Biochemist: The target is the mRNA interferase RelE/StbE from Pseudomonadota: MKTYELKFRKNALKEWNRLDATVRRQLSRKLMERLVEPRVESARLSDMPGCYKIKLVASGYRLIYQVIDGELVVLVIAIGKREADAAYRKAHIRLK

The starting binder is a nanobody, numbered sequentially along its chain: EVQLVESGGGLVQAGGSLRLSCVASGITISEYFMAWYRQPPGNERDWVATIAEGMAVYADSVKGRFTVSRDNAKNTLYLQMNSLEPEDTATYYCWDYWDNIWGQGTLVTVSS

The two are predicted to dock like this:
Amino acid sequence: MKTYELKFRKNALKEWNRLDATVRRQLSRKLMERLVEPRVESARLSDMPGCYKIKLVASGYRLIYQVIDGELVVLVIAIGKREADAAYRKAHIRLK
Amino acid sequence: EVQLVESGGGLVQAGGSLRLSCVASGITISEYFMAWYRQPPGNERDWVATIAEGMAVYADSVKGRFTVSRDNAKNTLYLQMNSLEPEDTATYYCWDYWDNIWGQGTLVTVSS
Repeated sequence: MKTYELKFRKNALKEWNRLDATVRRQLSRKLMERLVEPRVESARLSDMPGCYKIKLVASGYRLIYQVIDGELVVLVIAIGKREADAAYRKAHIRLK
Repeated sequence: EVQLVESGGGLVQAGGSLRLSCVASGITISEYFMAWYRQPPGNERDWVATIAEGMAVYADSVKGRFTVSRDNAKNTLYLQMNSLEPEDTATYYCWDYWDNIWGQGTLVTVSS
């Protein structure tokens, strides 16, 4: 299996920095798993090609990332709570 | 102020081993994504490995030969390099995703 390099967009890094430590730890564990197997079909976002989500059920946070196979990169696009689809809307804006 | 200081580089024969160290100050390495990168002479920087939450992932070119570990008491990240090859010759850097901070690097030269 190919492994992927992790990168963050500047806006996503700012959102990451504002998370409390518990949420960051939980997202980190899931992100590390995705660097080995990033294309998880059940997590695919149909309206954003090449993008996938990580969700934390208890805290309500979503993380959206893009898989760039040509460079073997997982790029974190947006992080936000599921209320009002904040992370999805941010990712749509940032991918344009 | 965050600082990363790499050490442990040197000249080694092919097939040999080296352990690099990255001493961090201003951050607690166990709470962050950390990485190793390398820059071969005259080439672009290449990703080597990423570590977070007790897990590590490696670029395919080094998988099975390199191991990342850390000593939280010393706030130090390690890169154990085994079965070294001439193409591993590069300046090795540790990287802090959080603060976008590079260290000064440590040179590893692998002779045939």

Structural biologist: All structures and mutation effects here are computed predictions, not measurements.

Biochemist: How do phenylalanine 33 to tyrosine and glutamate 53 to aspartate affect binding?

Structural biologist: Very negatively, the prediction says. In the reference, our best design so far, Phe33 of CDR1 packs against target Leu6, Trp16, Ser28, Leu31 and Met32, while Glu53 of CDR2 forms a salt bridge with target Arg29. The mutant has no reliable pose. Burying a hydroxyl or shortening the acid could each be costly.

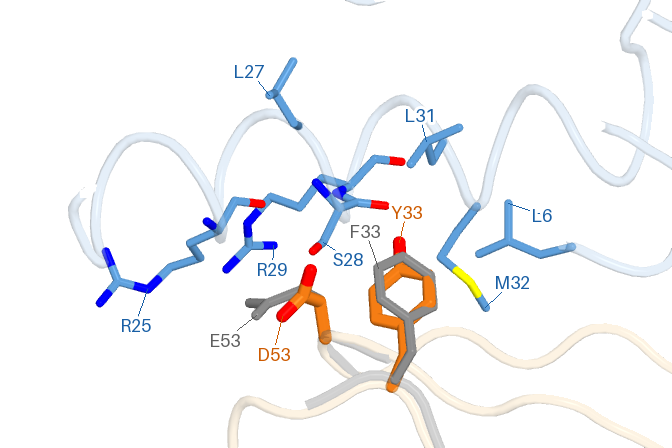
Tyr33 and Asp53 overlaid on the reference pose near target Leu6, Arg29 and Met32, with old side chains gray, new ones orange and target residues blue. Each close-up shows one of several predicted models, with close polar atoms joined by dashes; the discussion ignores those that don't recur across predictions.

Biochemist: With alanine 56 to valine and tyrosine 97 to phenylalanine, is binding tighter or looser?

Structural biologist: Neither; predicted affinity roughly matches the reference, which stays. Position 56 in CDR2 only grazes target Met32 either way. In CDR3, Phe97 loses the hydrogen bond to target Leu6's backbone but packs against both Leu6 and Phe8, perhaps an even trade.

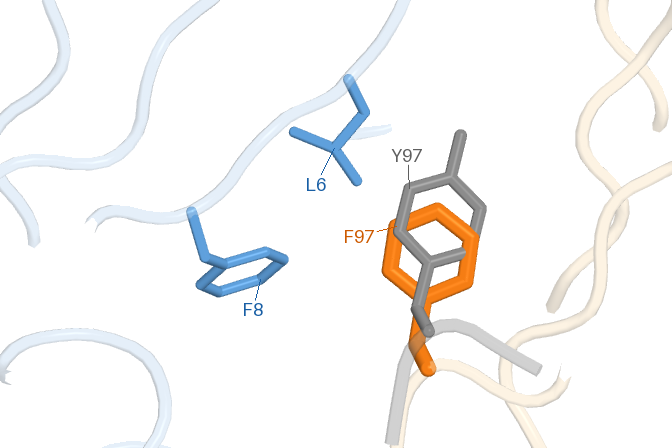
Tyrosine 97 to phenylalanine, beside target Leu6 and Phe8.

Biochemist: Suppose we change methionine 55 to aspartate. Is it a poorer binder?

Structural biologist: Yes, far poorer in the model, with no dependable placement. Met55 of CDR2 lies against target Arg29 and Met32. Despite the nearby positive charge, a short acid probably cannot replace that long nonpolar contact.

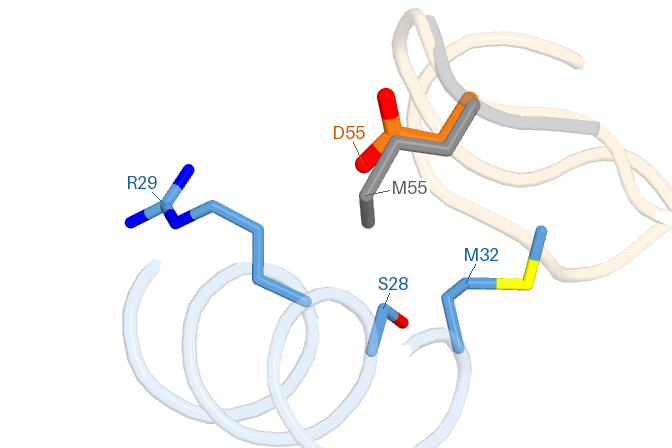
Methionine 55 to aspartate, near target Ser28, Arg29 and Met32.

Biochemist: Rate glutamate 53 to leucine with alanine 56 to tyrosine for affinity.

Structural biologist: Negative, by prediction, and the pose is uncertain. Leucine cannot keep the salt bridge to target Arg29, though the bulky Tyr56 may share the blame.

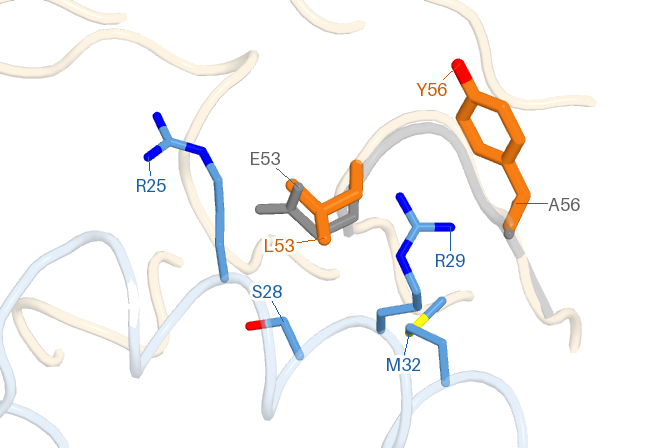
Leu53 and Tyr56, with target Arg25, Ser28, Arg29 and Met32.

Biochemist: Is valine 57 to alanine, with tyrosine 97 to phenylalanine, an upgrade?

Structural biologist: No, a large predicted downgrade, without a trustworthy pose. Val57 of CDR2 covers target Met32 and Leu35. Phe97 is tolerated in the earlier pair, so I suspect that alanine is too small for this hydrophobic patch.

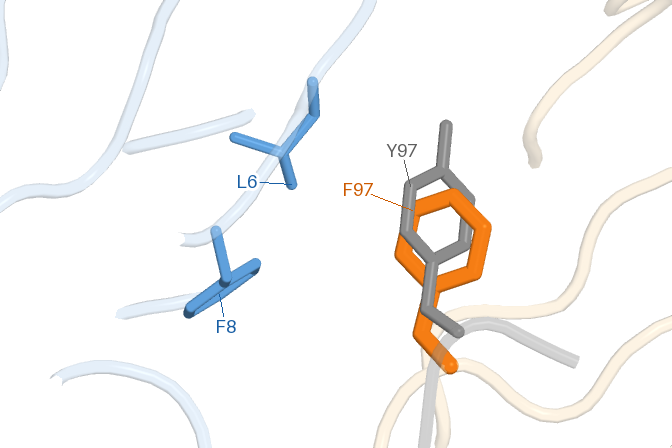
Phe97 of this mutant, beside target Leu6 and Phe8.

Biochemist: What is the impact of methionine 55 to isoleucine with alanine 56 to methionine?

Structural biologist: Strongly negative, most likely; the model finds no settled complex. Branched isoleucine may not follow methionine's path across target Arg29 and Met32, but its effect cannot be separated from that of Met56.

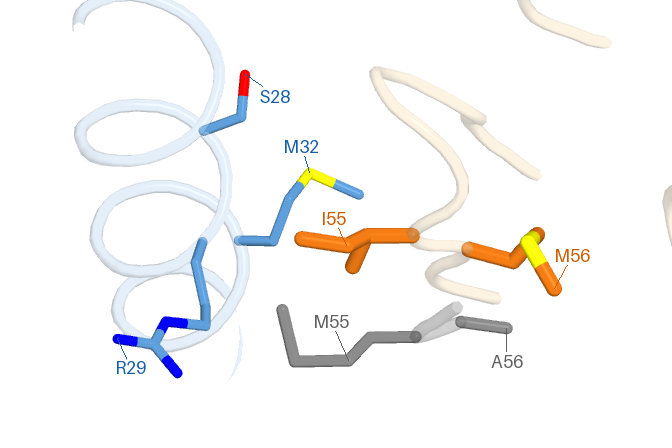
Ile55 and Met56, near target Ser28, Arg29 and Met32.

Biochemist: Tighter or looser with glutamate 31 to aspartate and tyrosine 58 to arginine?

Structural biologist: Tighter, as predicted, so this becomes the reference. Position 31 in CDR1 has no steady contact before or after, and position 58 in CDR2 keeps its backbone hydrogen bond to target Thr3. Binder Asp60 gains a bond to Thr3, but it also does so in the neutral Val56/Phe97 mutant, so the contacts don't really explain the gain.

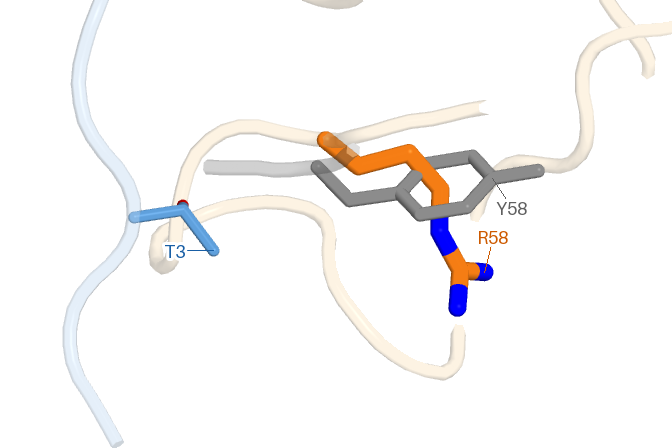
Tyrosine 58 to arginine, beside target Thr3.

Biochemist: Suppose we add glutamate 53 to tryptophan and asparagine 100 to leucine. Poorer?

Structural biologist: Yes, much poorer by prediction, and no clear pose emerges. Tryptophan puts an uncharged ring where the acid pairs with target Arg29. Asn100 of CDR3 rests on target Leu13, and replacing it might also contribute.

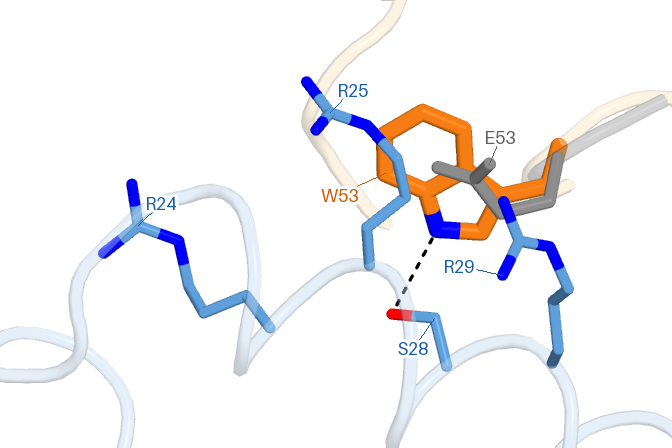
Glutamate 53 to tryptophan, near target Arg24, Arg25, Ser28 and Arg29.

Biochemist: How would you rate glutamate 53 to arginine with methionine 55 to arginine?

Structural biologist: Very negative for computed affinity, with no convincing docking. The salt bridge and Met55's packing on target Met32 are both at stake, and two positive charges near target Arg25 and Arg29 probably meet repulsion.

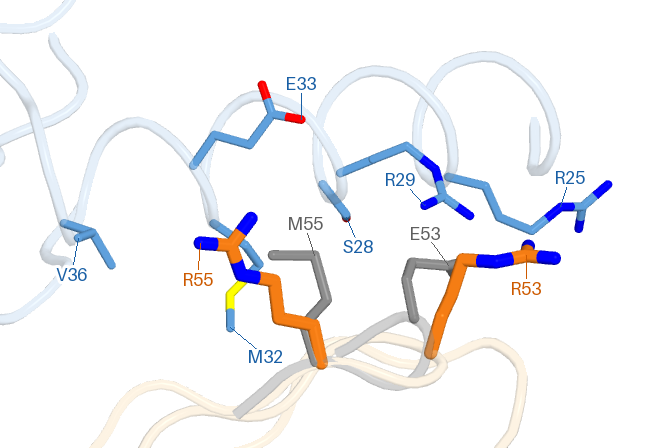
Arg53 and Arg55, near target Arg25, Arg29, Met32 and Glu33.

Biochemist: Is alanine 56 to asparagine, with arginine 58 to tyrosine, an upgrade?

Structural biologist: No, a steep downgrade in the model, leaving the pose unresolved. Tyr58 bonds to target Thr3 in the starting design too, which casts suspicion on Asn56. Yet Ala56 only brushes target Met32, so the contacts offer little explanation.

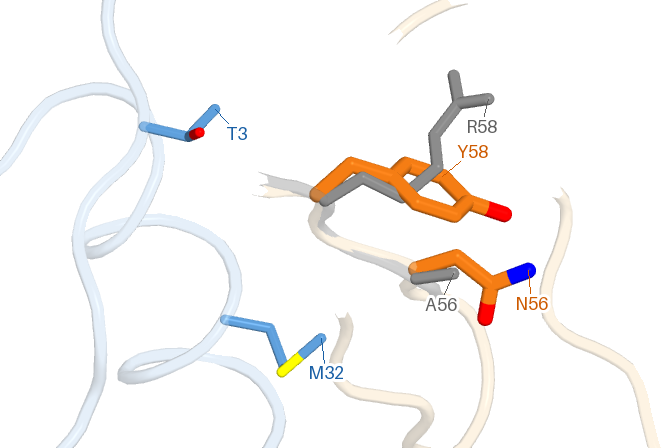
Tyr58 and Asn56 overlaid on the reference pose, with target Thr3 and Met32.

Biochemist: What do aspartate 31 to glutamine and valine 57 to threonine do to binding?

Structural biologist: They are predicted to harm it greatly, and the placement is unreliable. Asp31 has no steady partner, whereas Val57 now packs against target Thr3, Met32 and Leu35. Threonine has valine's shape but brings a hydroxyl to that patch, making it the likelier cause.

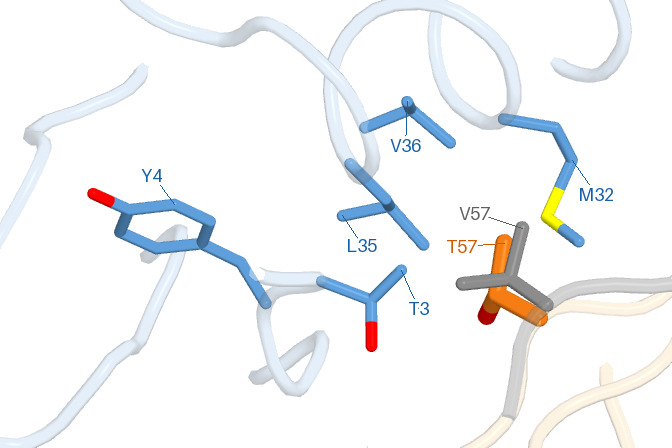
Valine 57 to threonine, near target Thr3, Met32, Leu35 and Val36.

Biochemist: And valine 57 to serine alone, tighter or looser?

Structural biologist: Far looser in the prediction, with no firm pose. This isolates position 57. Together with the alanine and threonine mutants, it suggests that target Met32 and Leu35 need both bulk and nonpolar character here.

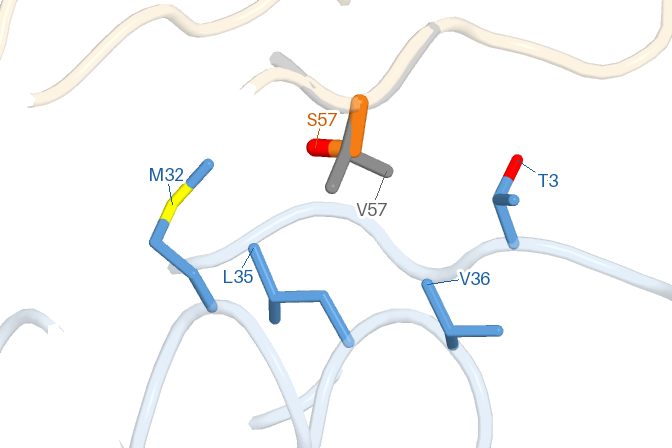
Ser57 overlaid on the reference pose, with target Thr3, Met32, Leu35 and Val36.

Biochemist: Would phenylalanine 33 to asparagine make a poorer binder?

Structural biologist: Yes, a much poorer one is expected, and the model cannot place it confidently. A small polar amide is probably ill suited to the greasy surface of target Leu6, Trp16, Leu31 and Met32.

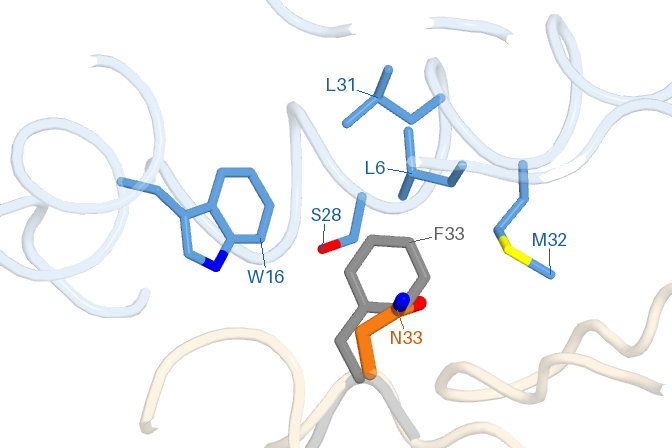
Asn33 overlaid on the reference pose, with target Leu6, Trp16, Ser28, Leu31 and Met32.

Biochemist: Rate glutamate 53 to aspartate on its own.

Structural biologist: Negative, most likely. Asp53 keeps the salt bridge to target Arg29 and still touches Arg25, but no longer packs on Ser28 or Arg29. Binder Lys63 loses its bond to target Met1's backbone, and binder Trp98 leaves target Arg24. Length seems to matter as well as charge. The predicted loss is milder than with Tyr33 included, hinting that tyrosine has its own cost.

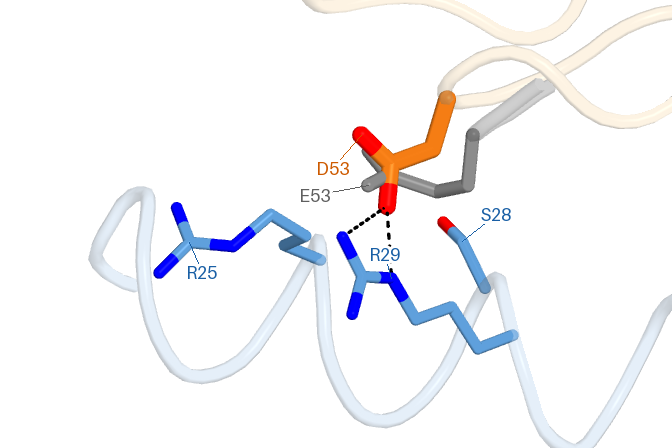
Glutamate 53 to aspartate, with target Arg25, Ser28 and Arg29.

Biochemist: Is glutamate 53 to methionine, with valine 57 to threonine, an upgrade?

Structural biologist: No, a severe predicted downgrade, lacking a credible pose. One mutation removes the charge facing target Arg29, and the other adds polarity beside target Met32 and Leu35. Either could be responsible.

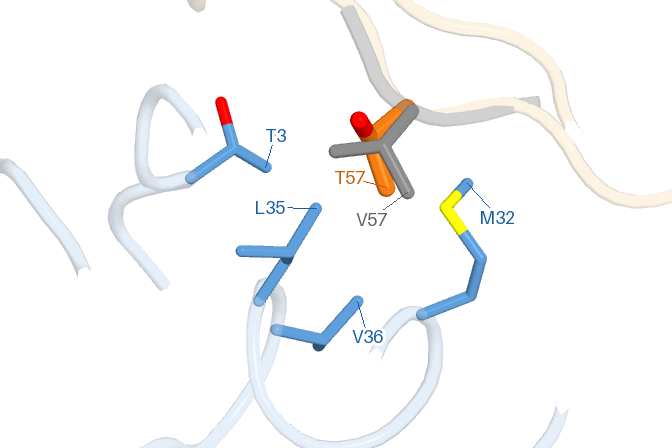
Thr57 of this mutant, near target Thr3, Met32, Leu35 and Val36.

Biochemist: How do tryptophan 98 to aspartate and asparagine 100 to serine affect binding?

Structural biologist: Positively, the model says, and both enter the reference. Trp98 of CDR3 packs against target Arg24. Asp98 forms a salt bridge with it, adds a hydrogen bond to target Trp16 and keeps the backbone bond to target Asn17. Ser100 makes lighter contact with target Leu13 than Asn100 does. The new charge pair is a plausible cause, though neither mutation is tested alone.

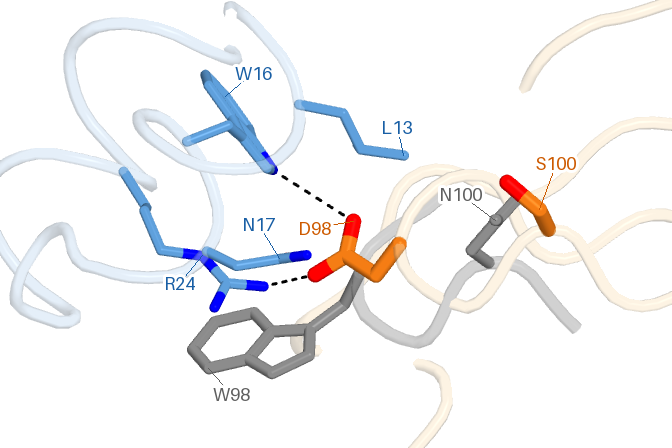
Asp98 and Ser100, with target Leu13, Trp16, Asn17 and Arg24.

Biochemist: Is alanine 56 to isoleucine tighter or looser?

Structural biologist: Neither; computed affinity is about level, so Ala56 stays. Isoleucine still only skims target Met32. Binder Asp31, Trp95 and Ser100 pick up contacts with target Arg25, Leu13 and Asn17 respectively, without evident benefit.

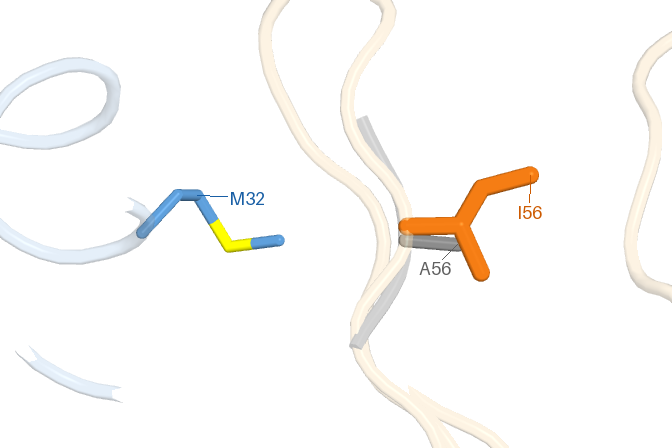
Alanine 56 to isoleucine, beside target Met32.

Biochemist: Suppose we change phenylalanine 33 to leucine. Poorer?

Structural biologist: No, a better binder by prediction, and the new reference. Leu33 keeps target Leu6 and Trp16, gives up Ser28, Leu31 and Met32, and reaches Phe8. Binder Trp95 gains packing on target Leu13, binder Tyr97 a backbone bond to target Asn17, and binder Asp98 packing on target Arg24. A smaller, still nonpolar side chain may let CDR3 settle closer.

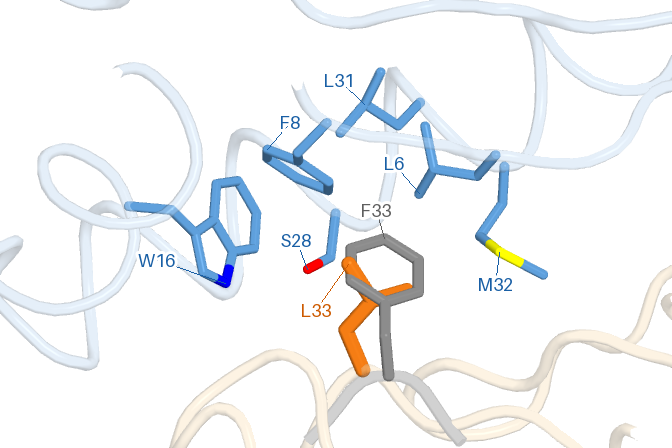
Phenylalanine 33 to leucine, among target Leu6, Phe8, Trp16, Ser28, Leu31 and Met32.

Biochemist: Which design is best overall?

Structural biologist: This one, carrying Asp31, Leu33, Arg58, Asp98 and Ser100, has a confidently modelled interface and is predicted to bind far better than the start: EVQLVESGGGLVQAGGSLRLSCVASGITISDYLMAWYRQPPGNERDWVATIAEGMAVRADSVKGRFTVSRDNAKNTLYLQMNSLEPEDTATYYCWDYDDSIWGQGTLVTVSS

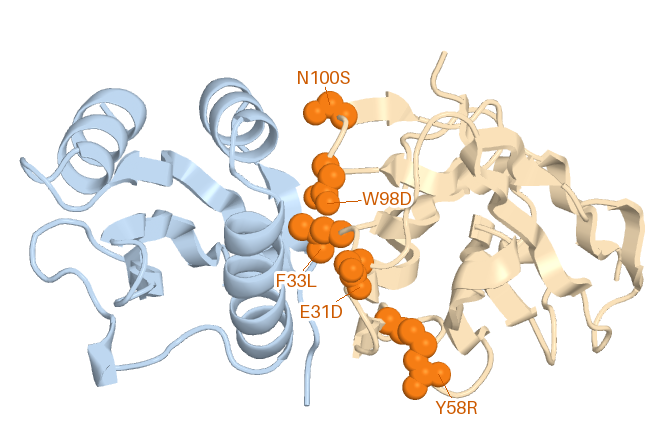
The final complex, with the target pale blue, the binder pale orange and changed side chains as orange spheres.

Biochemist: So what does this target want from a binder?

Structural biologist: The predictions favor nonpolar side chains on its hydrophobic surface: binder Leu33 against target Leu6, Phe8 and Trp16, and binder Met55 and Val57 around target Met32. They favor acids facing its arginines, with binder Glu53 reaching target Arg29 and, less certainly, binder Asp98 pairing with target Arg24.

Binder Tyr37, Trp47, Arg58, Asp60 and Lys63 hold the target's first five residues, though of these only position 58 is varied. Binder Tyr97 lies on target Leu6 and Phe8, where phenylalanine also seems acceptable. Enlarging binder Ala56 brings no predicted gain.

The predictions disfavor polar residues at binder position 33, small or polar ones at 57, an acid at 55, and shortening or removing the acid at 53.